# Reshaping a minibinder against a polyketide cyclase

A histidine stood out from a helix of the target, a polyketide cyclase, at the end of a row of nonpolar side chains. Beside that row lay glycine-rich loops, bordered by arginine and lysine.

Target sequence: MSRIRGTLDIARPVEEVFDFVADQRNEPAYNPRMTASTMLTDGPVGVGTRFAATVLSRGKPLGVTIEVTGFDRPRRMATRSVMAGAVVEGEVRLEPTSGGTRFSWDWTVTLGGPGRFAGPAIALIGRHQERTIWTGLKHHLEQDVSGEAQGEKRADAQRDETERHGVDG

Starting minibinder, 84 residues: GLNMSEEEKEELFDALVKWLLGWIIEKGYISSAQLSFEKFKKLLKEFMKLVAKEYPFLEADIIDFRKNKDAERAYEKIKKALDN

Structure prediction before any mutation:
């Protein structure tokens, strides 16, 4: 129906990013439209795990049921999300990089009802919604890591000073 | 709201106008002669109600064409499309 894809870089290790995203009870921390997410199933997150989430649209709560349909830690998770009028299916993929993680999403949106001509609008709206969500994830994870990033920054600065002065501190 | 550039907002507007045009044609309006601005505004109100009912997850993100500036722009584009 409509396809929504994108990518961004997150300055965190791939396992950390994956585990945070895979537990979708974390999504309200970085998706400003999601107010709640609870796990409906027991056990660790994996194929068959289901979450019930609430998102807001113009202040109105809307229910979303999310099922994990594919799970290849730490590189890939696929889901199927159902809400009034739409089904969203697809995956996130994660690849390690020298700076952290390249995080990518690839969703297909299927509309119920008389949405025959809606595809281009859905793709545009979804592209910006998804970029907002995952930019929020980036900022959330990098904010929580700023102490570690500051530690690496201090270590790099210390190495630079040592090389410049010729003295190991 | 979406965090969009002016160019992206215009792209979204054009996509929404295409959706609205298709819906209007399905309702039987195939010529600009059938479509005064007052009739168009009534159809637009019906369209926005439909979107809110059938796709509530989109309601916050859809440009509200009922405001005069956007409604007139959409109407002119649709009249032009119906005449082609």
């Amino acid at each position: 129906m409509s396809r929504i894809r994108g990518t961004l870089d997150i300055a965190r290790p791939v396992e950390e990013v994956f585990d945070f995203v895979a537990d979708q009870r974390n999504e309200p921390a970085y998706n400003p439209r999601m107010t709640a997410s609870t796990m409906l199933t027991d056990g660790p997150v994996g194929v068959g795990t289901r979450f019930a989430a609430t998102v807001l649209s113009r202040g109105k709560p809307l229910g979303v049921t999310i099922e994990v349909t594919g799970f290849d830690r730490p590189r890939r998770m696929a889901t199927r999300s159902v809400m009034a009028g739409a089904v969203v299916e697809g995956e996130v993929r994660l690849e390690p990089t020298s700076g952290g993680t390249r995080f990518s999403w690839d969703w297909t949106v299927t509309l119920g009802g008389p949405g025959r001509f809606a595809g281009p609008a859905i793709a545009l709206i979804g592209r910006h919604q998804e970029r907002t969500i995952w930019t929020g994830l980036k900022h959330h994870l990098e904010q929580d890591v700023s102490g570690e990033a500051q530690g690496e920054k201090r270590a790099d600065a210390q190495r630079d000073e040592t090389e410049r002065h010729g003295v190991d501190g | 709201g979406l965090n969009m550039s002016e160019e992206e907002k215009e792209e979204l507007f054009d996509a929404l106008v295409k959706w609205l045009l298709g819906w209007i044609i399905e309702k039987g309006y195939i010529s600009s002669a059938q479509l005064s601005f007052e009739k168009f505004k009534k159809l637009l109100k019906e369209f926005m109600k439909l979107v809110a009912k059938e796709y509530p997850f989109l309601e916050a993100d859809i440009i509200d064409f009922r405001k005069n500036k956007d409604a007139e722009r959409a109407y002119e584009k649709i009249k032009k499309a119906l005449d082609n």

All structures and outcomes here were computed, and none was tested experimentally. Each mutant was built on the best design so far and compared with it; substitutions always refer to the binder.

## The charged rim and the histidine

E26Y/A60D weakened predicted binding. On the binder's first helix, Glu26 had formed a salt bridge with target Arg116 and touched Phe117, whereas the uncharged tyrosine only rested against Arg116. On the third helix, Ala60 had fitted against target Ser57 and Arg58, with a backbone hydrogen bond to Ser57, but aspartate merely grazed Arg58. Either loss could have mattered.

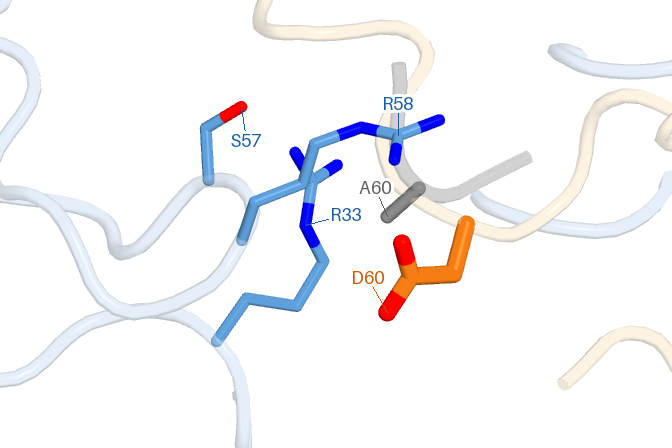
A60D beside target Arg33, Ser57 and Arg58, with the old side chain gray, the new one orange and target residues blue. These views use one predicted model apiece and draw its polar contacts as dashes; the description keeps to bonds found in a majority of the models.

With E26F/L58M, modelled binding went down. Phenylalanine at binder position 26 found no lasting partner, while Met58 met target Ile122 and Ile125 just as leucine had. As in the previous mutant, the salt bridge to target Arg116 was gone, suggesting that a ring was a poor exchange for that charge.

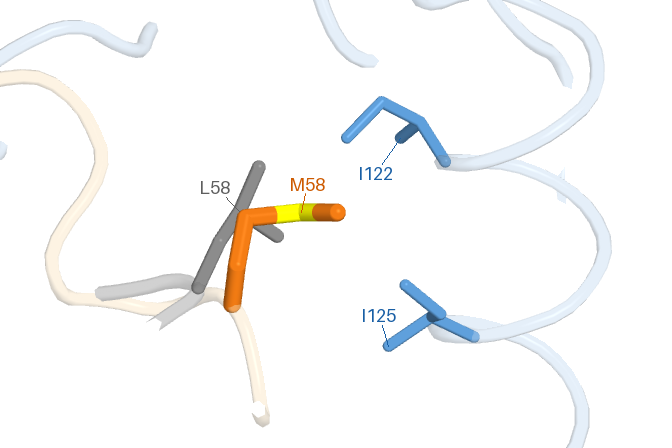
L58M beside target Ile122 and Ile125.

The L2F/E8I mutant was predicted to bind worse. Near the binder's amino terminus, Leu2 had reached target Ile125 and His128, but phenylalanine kept only His128. Binder Glu8 had also leaned on that histidine, and the shorter, branched isoleucine made no consistent contact. Added hydrophobic character probably offered little without a surface to cover.

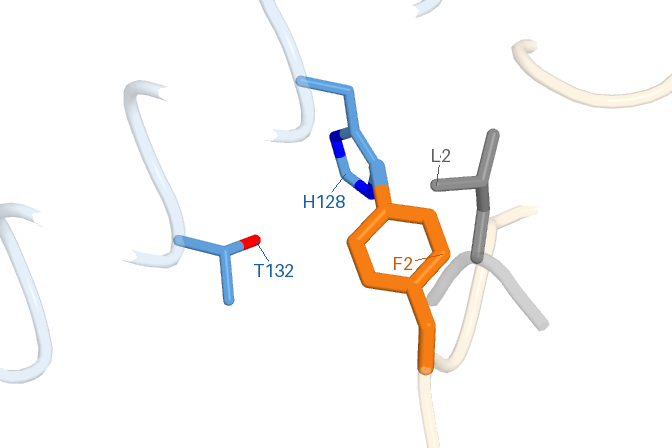
L2F near target His128 and Thr132, with the old binder superimposed on the new pose.

## Aromatic side chains and the target's loops

W19M/E59W greatly weakened computed binding. Binder Trp19 had lain against target Phe117 and Ala118, while binder Glu59 had paired with target Lys60 and made a backbone hydrogen bond to Arg58. The mutant could not be placed reliably on the target, so it offered no new contacts to interpret. Losing a broad ring and a salt bridge together was a possible cause.

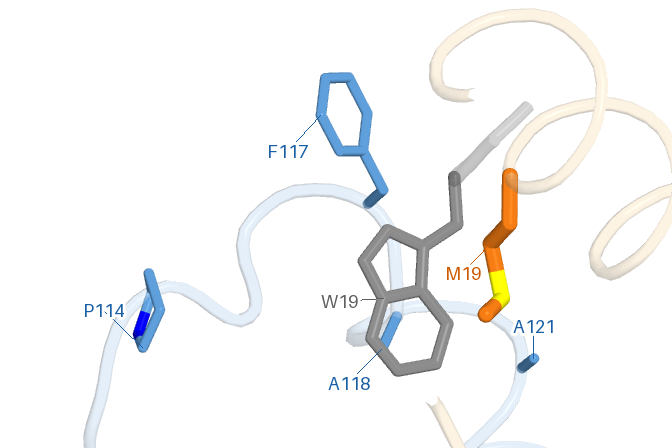
W19M with target Pro114, Phe117, Ala118 and Ala121.

When E11K/F57S was introduced, predicted binding fell. On the binder's third helix, Phe57 had covered target Met83, Gly85 and Ala86, a patch whose small and nonpolar residues suit a flat ring. Serine left that patch and made a backbone hydrogen bond to target Gln129. Binder Lys11 only brushed target Leu124, where glutamate had sat closely. New polar contacts elsewhere apparently did not compensate.

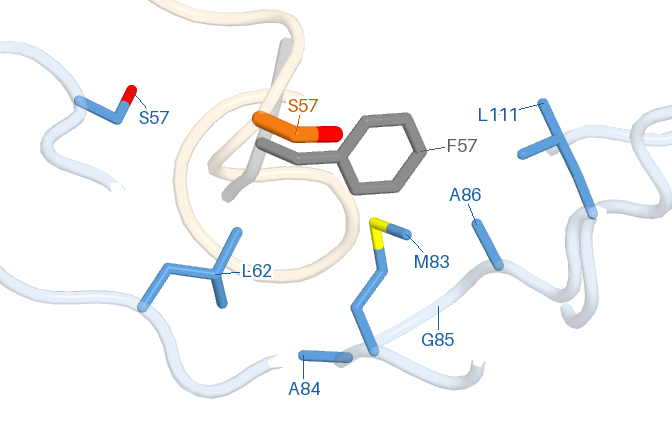
F57S amid target residues including Met83, Gly85 and Ala86.

Carrying E54I/Y55T, the binder was expected to hold the target less well. Position 54 touched target Pro114 before and after. Binder Tyr55, in the loop between the second and third helices, had nestled among target Gly85, Leu111, Pro114 and Gly115, hydrogen bonding to the backbone of Gly112 and Gly115. Glycines leave backbone accessible, which suits a ring tipped with a hydroxyl. Threonine bonded to target Arg58 instead, and neighboring contacts shifted.

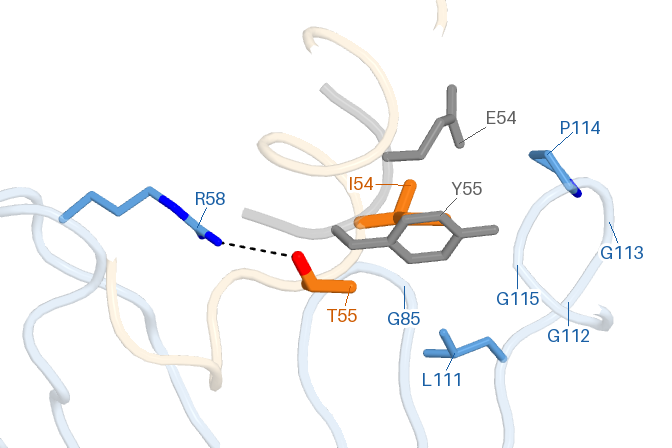
Y55T and E54I with target Arg58, Gly85 and the Leu111 to Gly115 loop.

## The face of the target helix

L50E/D61W strengthened predicted binding. Binder Asp61 had made a salt bridge with target Arg33, hydrogen bonded to Gln129 and touched Ile125. Tryptophan gave up those polar bonds and spread across Ile125, His128 and Gln129, perhaps burying enough of the helix to repay them. On the binder's second helix, Glu50 retained little of leucine's contact with target Pro114. Elsewhere, target Arg58 gained a salt bridge with binder Glu59 and a contact with Ile63. The two substitutions could not be credited separately, and both were carried forward.

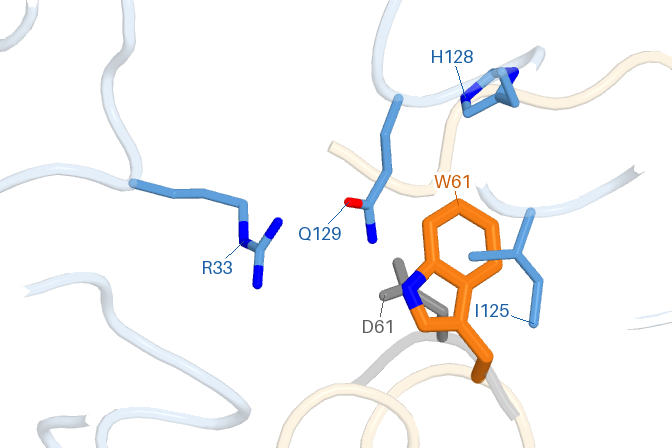
D61W with target Arg33, Ile125, His128 and Gln129.

## Outlying positions and the proline loop

With K18E/M48T, computed binding went up. Neither position, on the binder's first and second helices respectively, had a steady target partner before or after, and binder Tyr55 even lost its packing against target Gly115. The contacts did not explain the gain. A more negative binder might have suited this arginine-rich site, but that was conjecture. Both substitutions were kept.

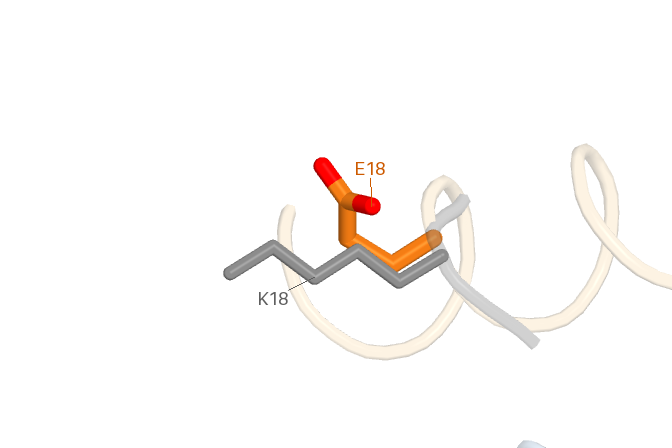
K18E, with no target residue near enough to draw.

The E54Y/K69M mutant was predicted to bind better. Binder Glu54 had only skimmed the target's loops, whereas tyrosine settled against Gly113 and Pro114. Aromatic faces often stack well on proline, which offered a likely explanation. Position 69 stayed out of contact, although an indirect contribution could not be excluded. Binder Leu16 and Tyr55 regained packing against target Ala121 and Gly115, respectively, and this mutant became the best design so far.

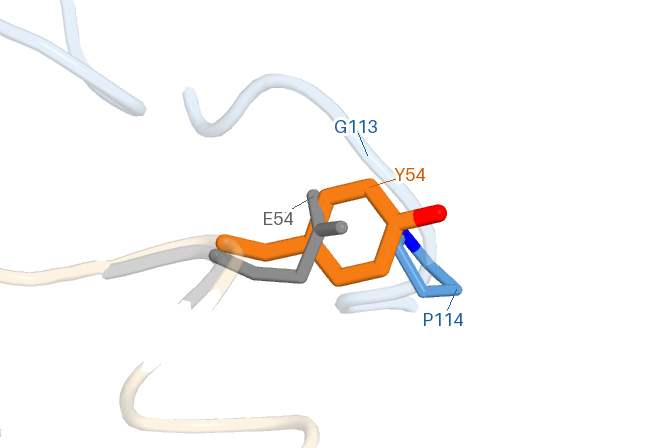
E54Y beside target Gly113 and Pro114.

## In and around the binder's third helix

E59D/W61D weakened modelled binding. Binder Asp59 kept the charge of glutamate but lost the salt bridge to target Lys60, possibly because it was one carbon shorter. Aspartate at position 61 had no stable hold on the target helix that tryptophan had covered. Even the conservative half of this pair had therefore come with a lost interaction.

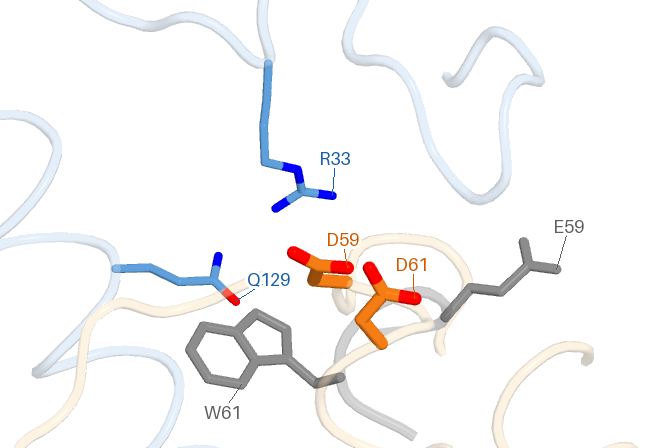
W61D and E59D near target Arg33 and Gln129, with the old binder superimposed on the new pose.

After L12Q/F57I, predicted binding dropped sharply. Binder Leu12 had contacted target Ala121 and Ile125, and the polar glutamine kept only Ile125. Binder Ile57 abandoned the target's Met83 patch for Val55 and Leu62, adding a backbone hydrogen bond to Arg33. Since serine had also left that patch, the shape of phenylalanine seemed to matter beyond its hydrophobicity, though Gln12 may have shared the blame.

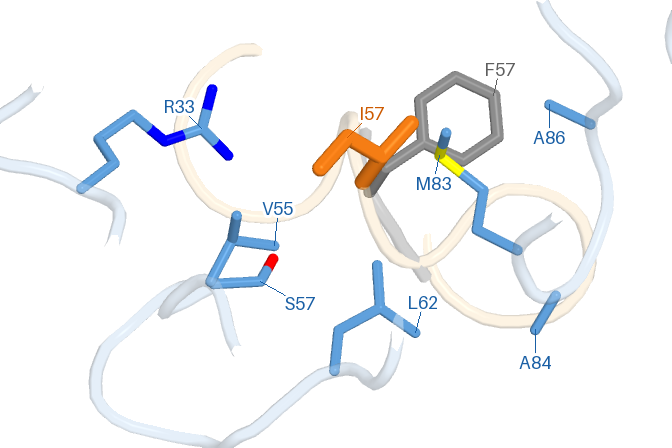
F57I among target residues including Arg33, Val55, Leu62 and Met83.

With R73K/A81E in place, the binder was expected to bind about as well as before. Both positions lay on its fourth helix and engaged no target residue in either form. A salt bridge between binder Glu8 and target Arg131 disappeared without evident cost, and the extra negative charge brought no evident benefit. The pair was not kept.

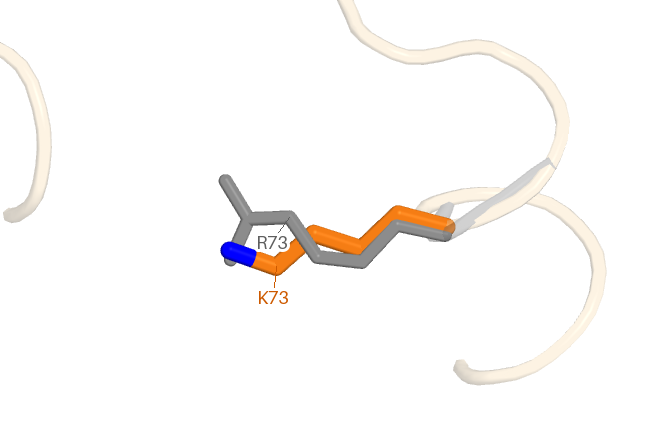
R73K, with no target residue close enough to show.

E50L/W61D, which restored the starting residues at both positions, weakened computed binding severely. Binder Leu50 recovered its contact with target Pro114, but Asp61 touched only target Ile125, letting go of His128 and Gln129. Binder Leu12 also lost target Ala121. Together with the other W61D mutant, this pointed to the tryptophan's importance, although it was never changed alone.

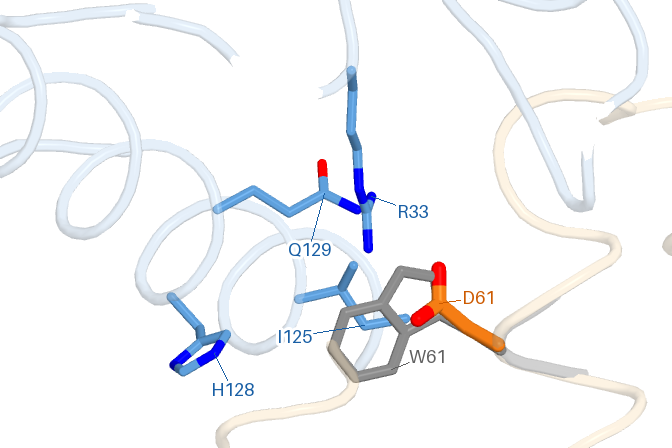
W61D with target Arg33, Ile125, His128 and Gln129.

With A60Y/W61Y, modelled binding declined. Binder Tyr60 still met target Arg58, and Tyr61 still met target Ile125, His128 and Gln129, so the partners at these positions did not explain the result. The smaller ring at 61 may have covered the helix less fully, or the larger residue at 60 may have fitted poorly. Binder Glu8 also lost its salt bridge to target Arg131.

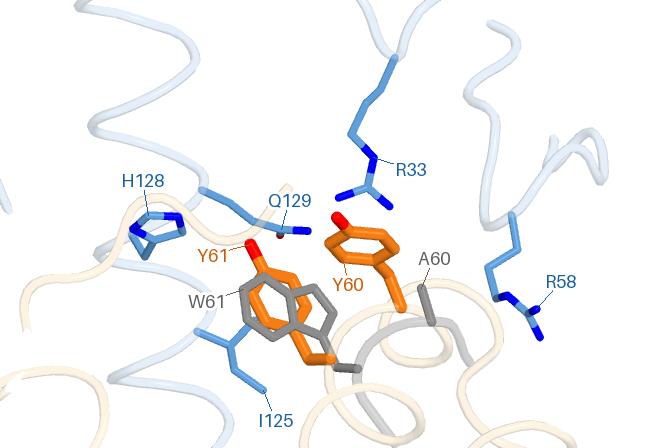
W61Y and A60Y with target Arg33, Arg58, Ile125, His128 and Gln129.

The L16V/A60V mutant was predicted to bind worse. On the binder's first helix, the shorter Val16 scarcely reached target Ala121, against which leucine had rested. Binder Val60 preserved the contact with target Arg58. Lost reach may have contributed, as may valine's branching close to the backbone, which suits helices less well than leucine or alanine.

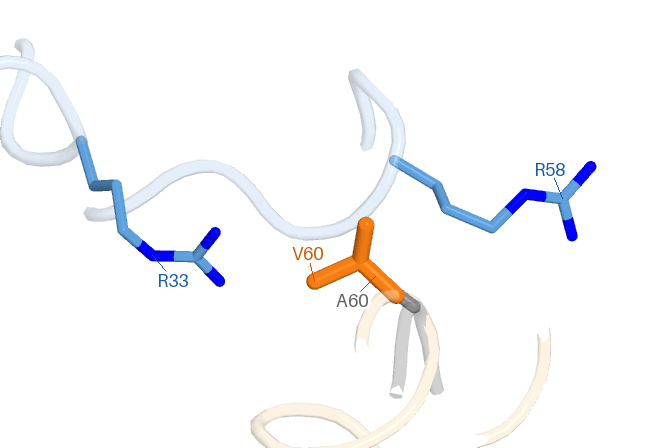
A60V beside target Arg33 and Arg58.

## The whole interface

The best design overall combined K18E/M48T/L50E/E54Y/D61W/K69M. It was predicted to bind far better than the starting design, with a confidently modelled interface.

Final sequence: GLNMSEEEKEELFDALVEWLLGWIIEKGYISSAQLSFEKFKKLLKEFTKEVAKYYPFLEAWIIDFRKNMDAERAYEKIKKALDN

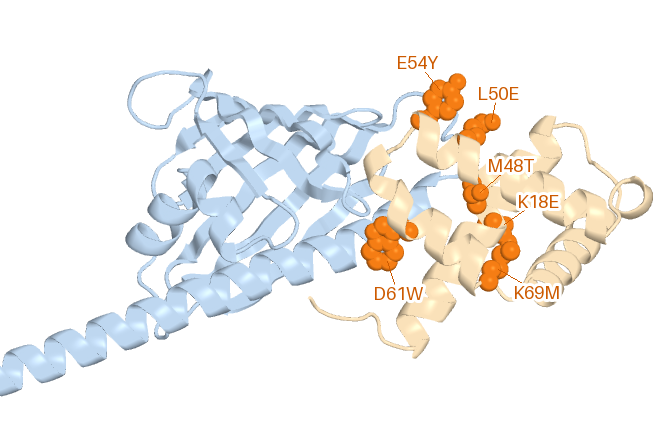
The final complex, with the target pale blue, the binder pale orange and side chains that differ from the start as orange spheres.

The predictions favored a binder with well-placed aromatic side chains: Trp61 across target Ile125, His128 and Gln129, Phe57 on the Met83 patch, Tyr54 and Tyr55 along the Pro114 loop, and Trp19 against Phe117. Binder Leu12, Leu16 and Leu58 supplied nonpolar contacts with the target helix. At the rim, the favored designs kept Glu26 and Glu59 opposite target Arg116 and Lys60, and a small Ala60 beside target Arg58.

Because substitutions came in pairs, each of these preferences remained an inference. The predictions argued against shrinking the aromatic anchors, shortening Leu16, making position 12 polar, enlarging Ala60, or trading the rim glutamates for rings or, at position 59, a shorter acid.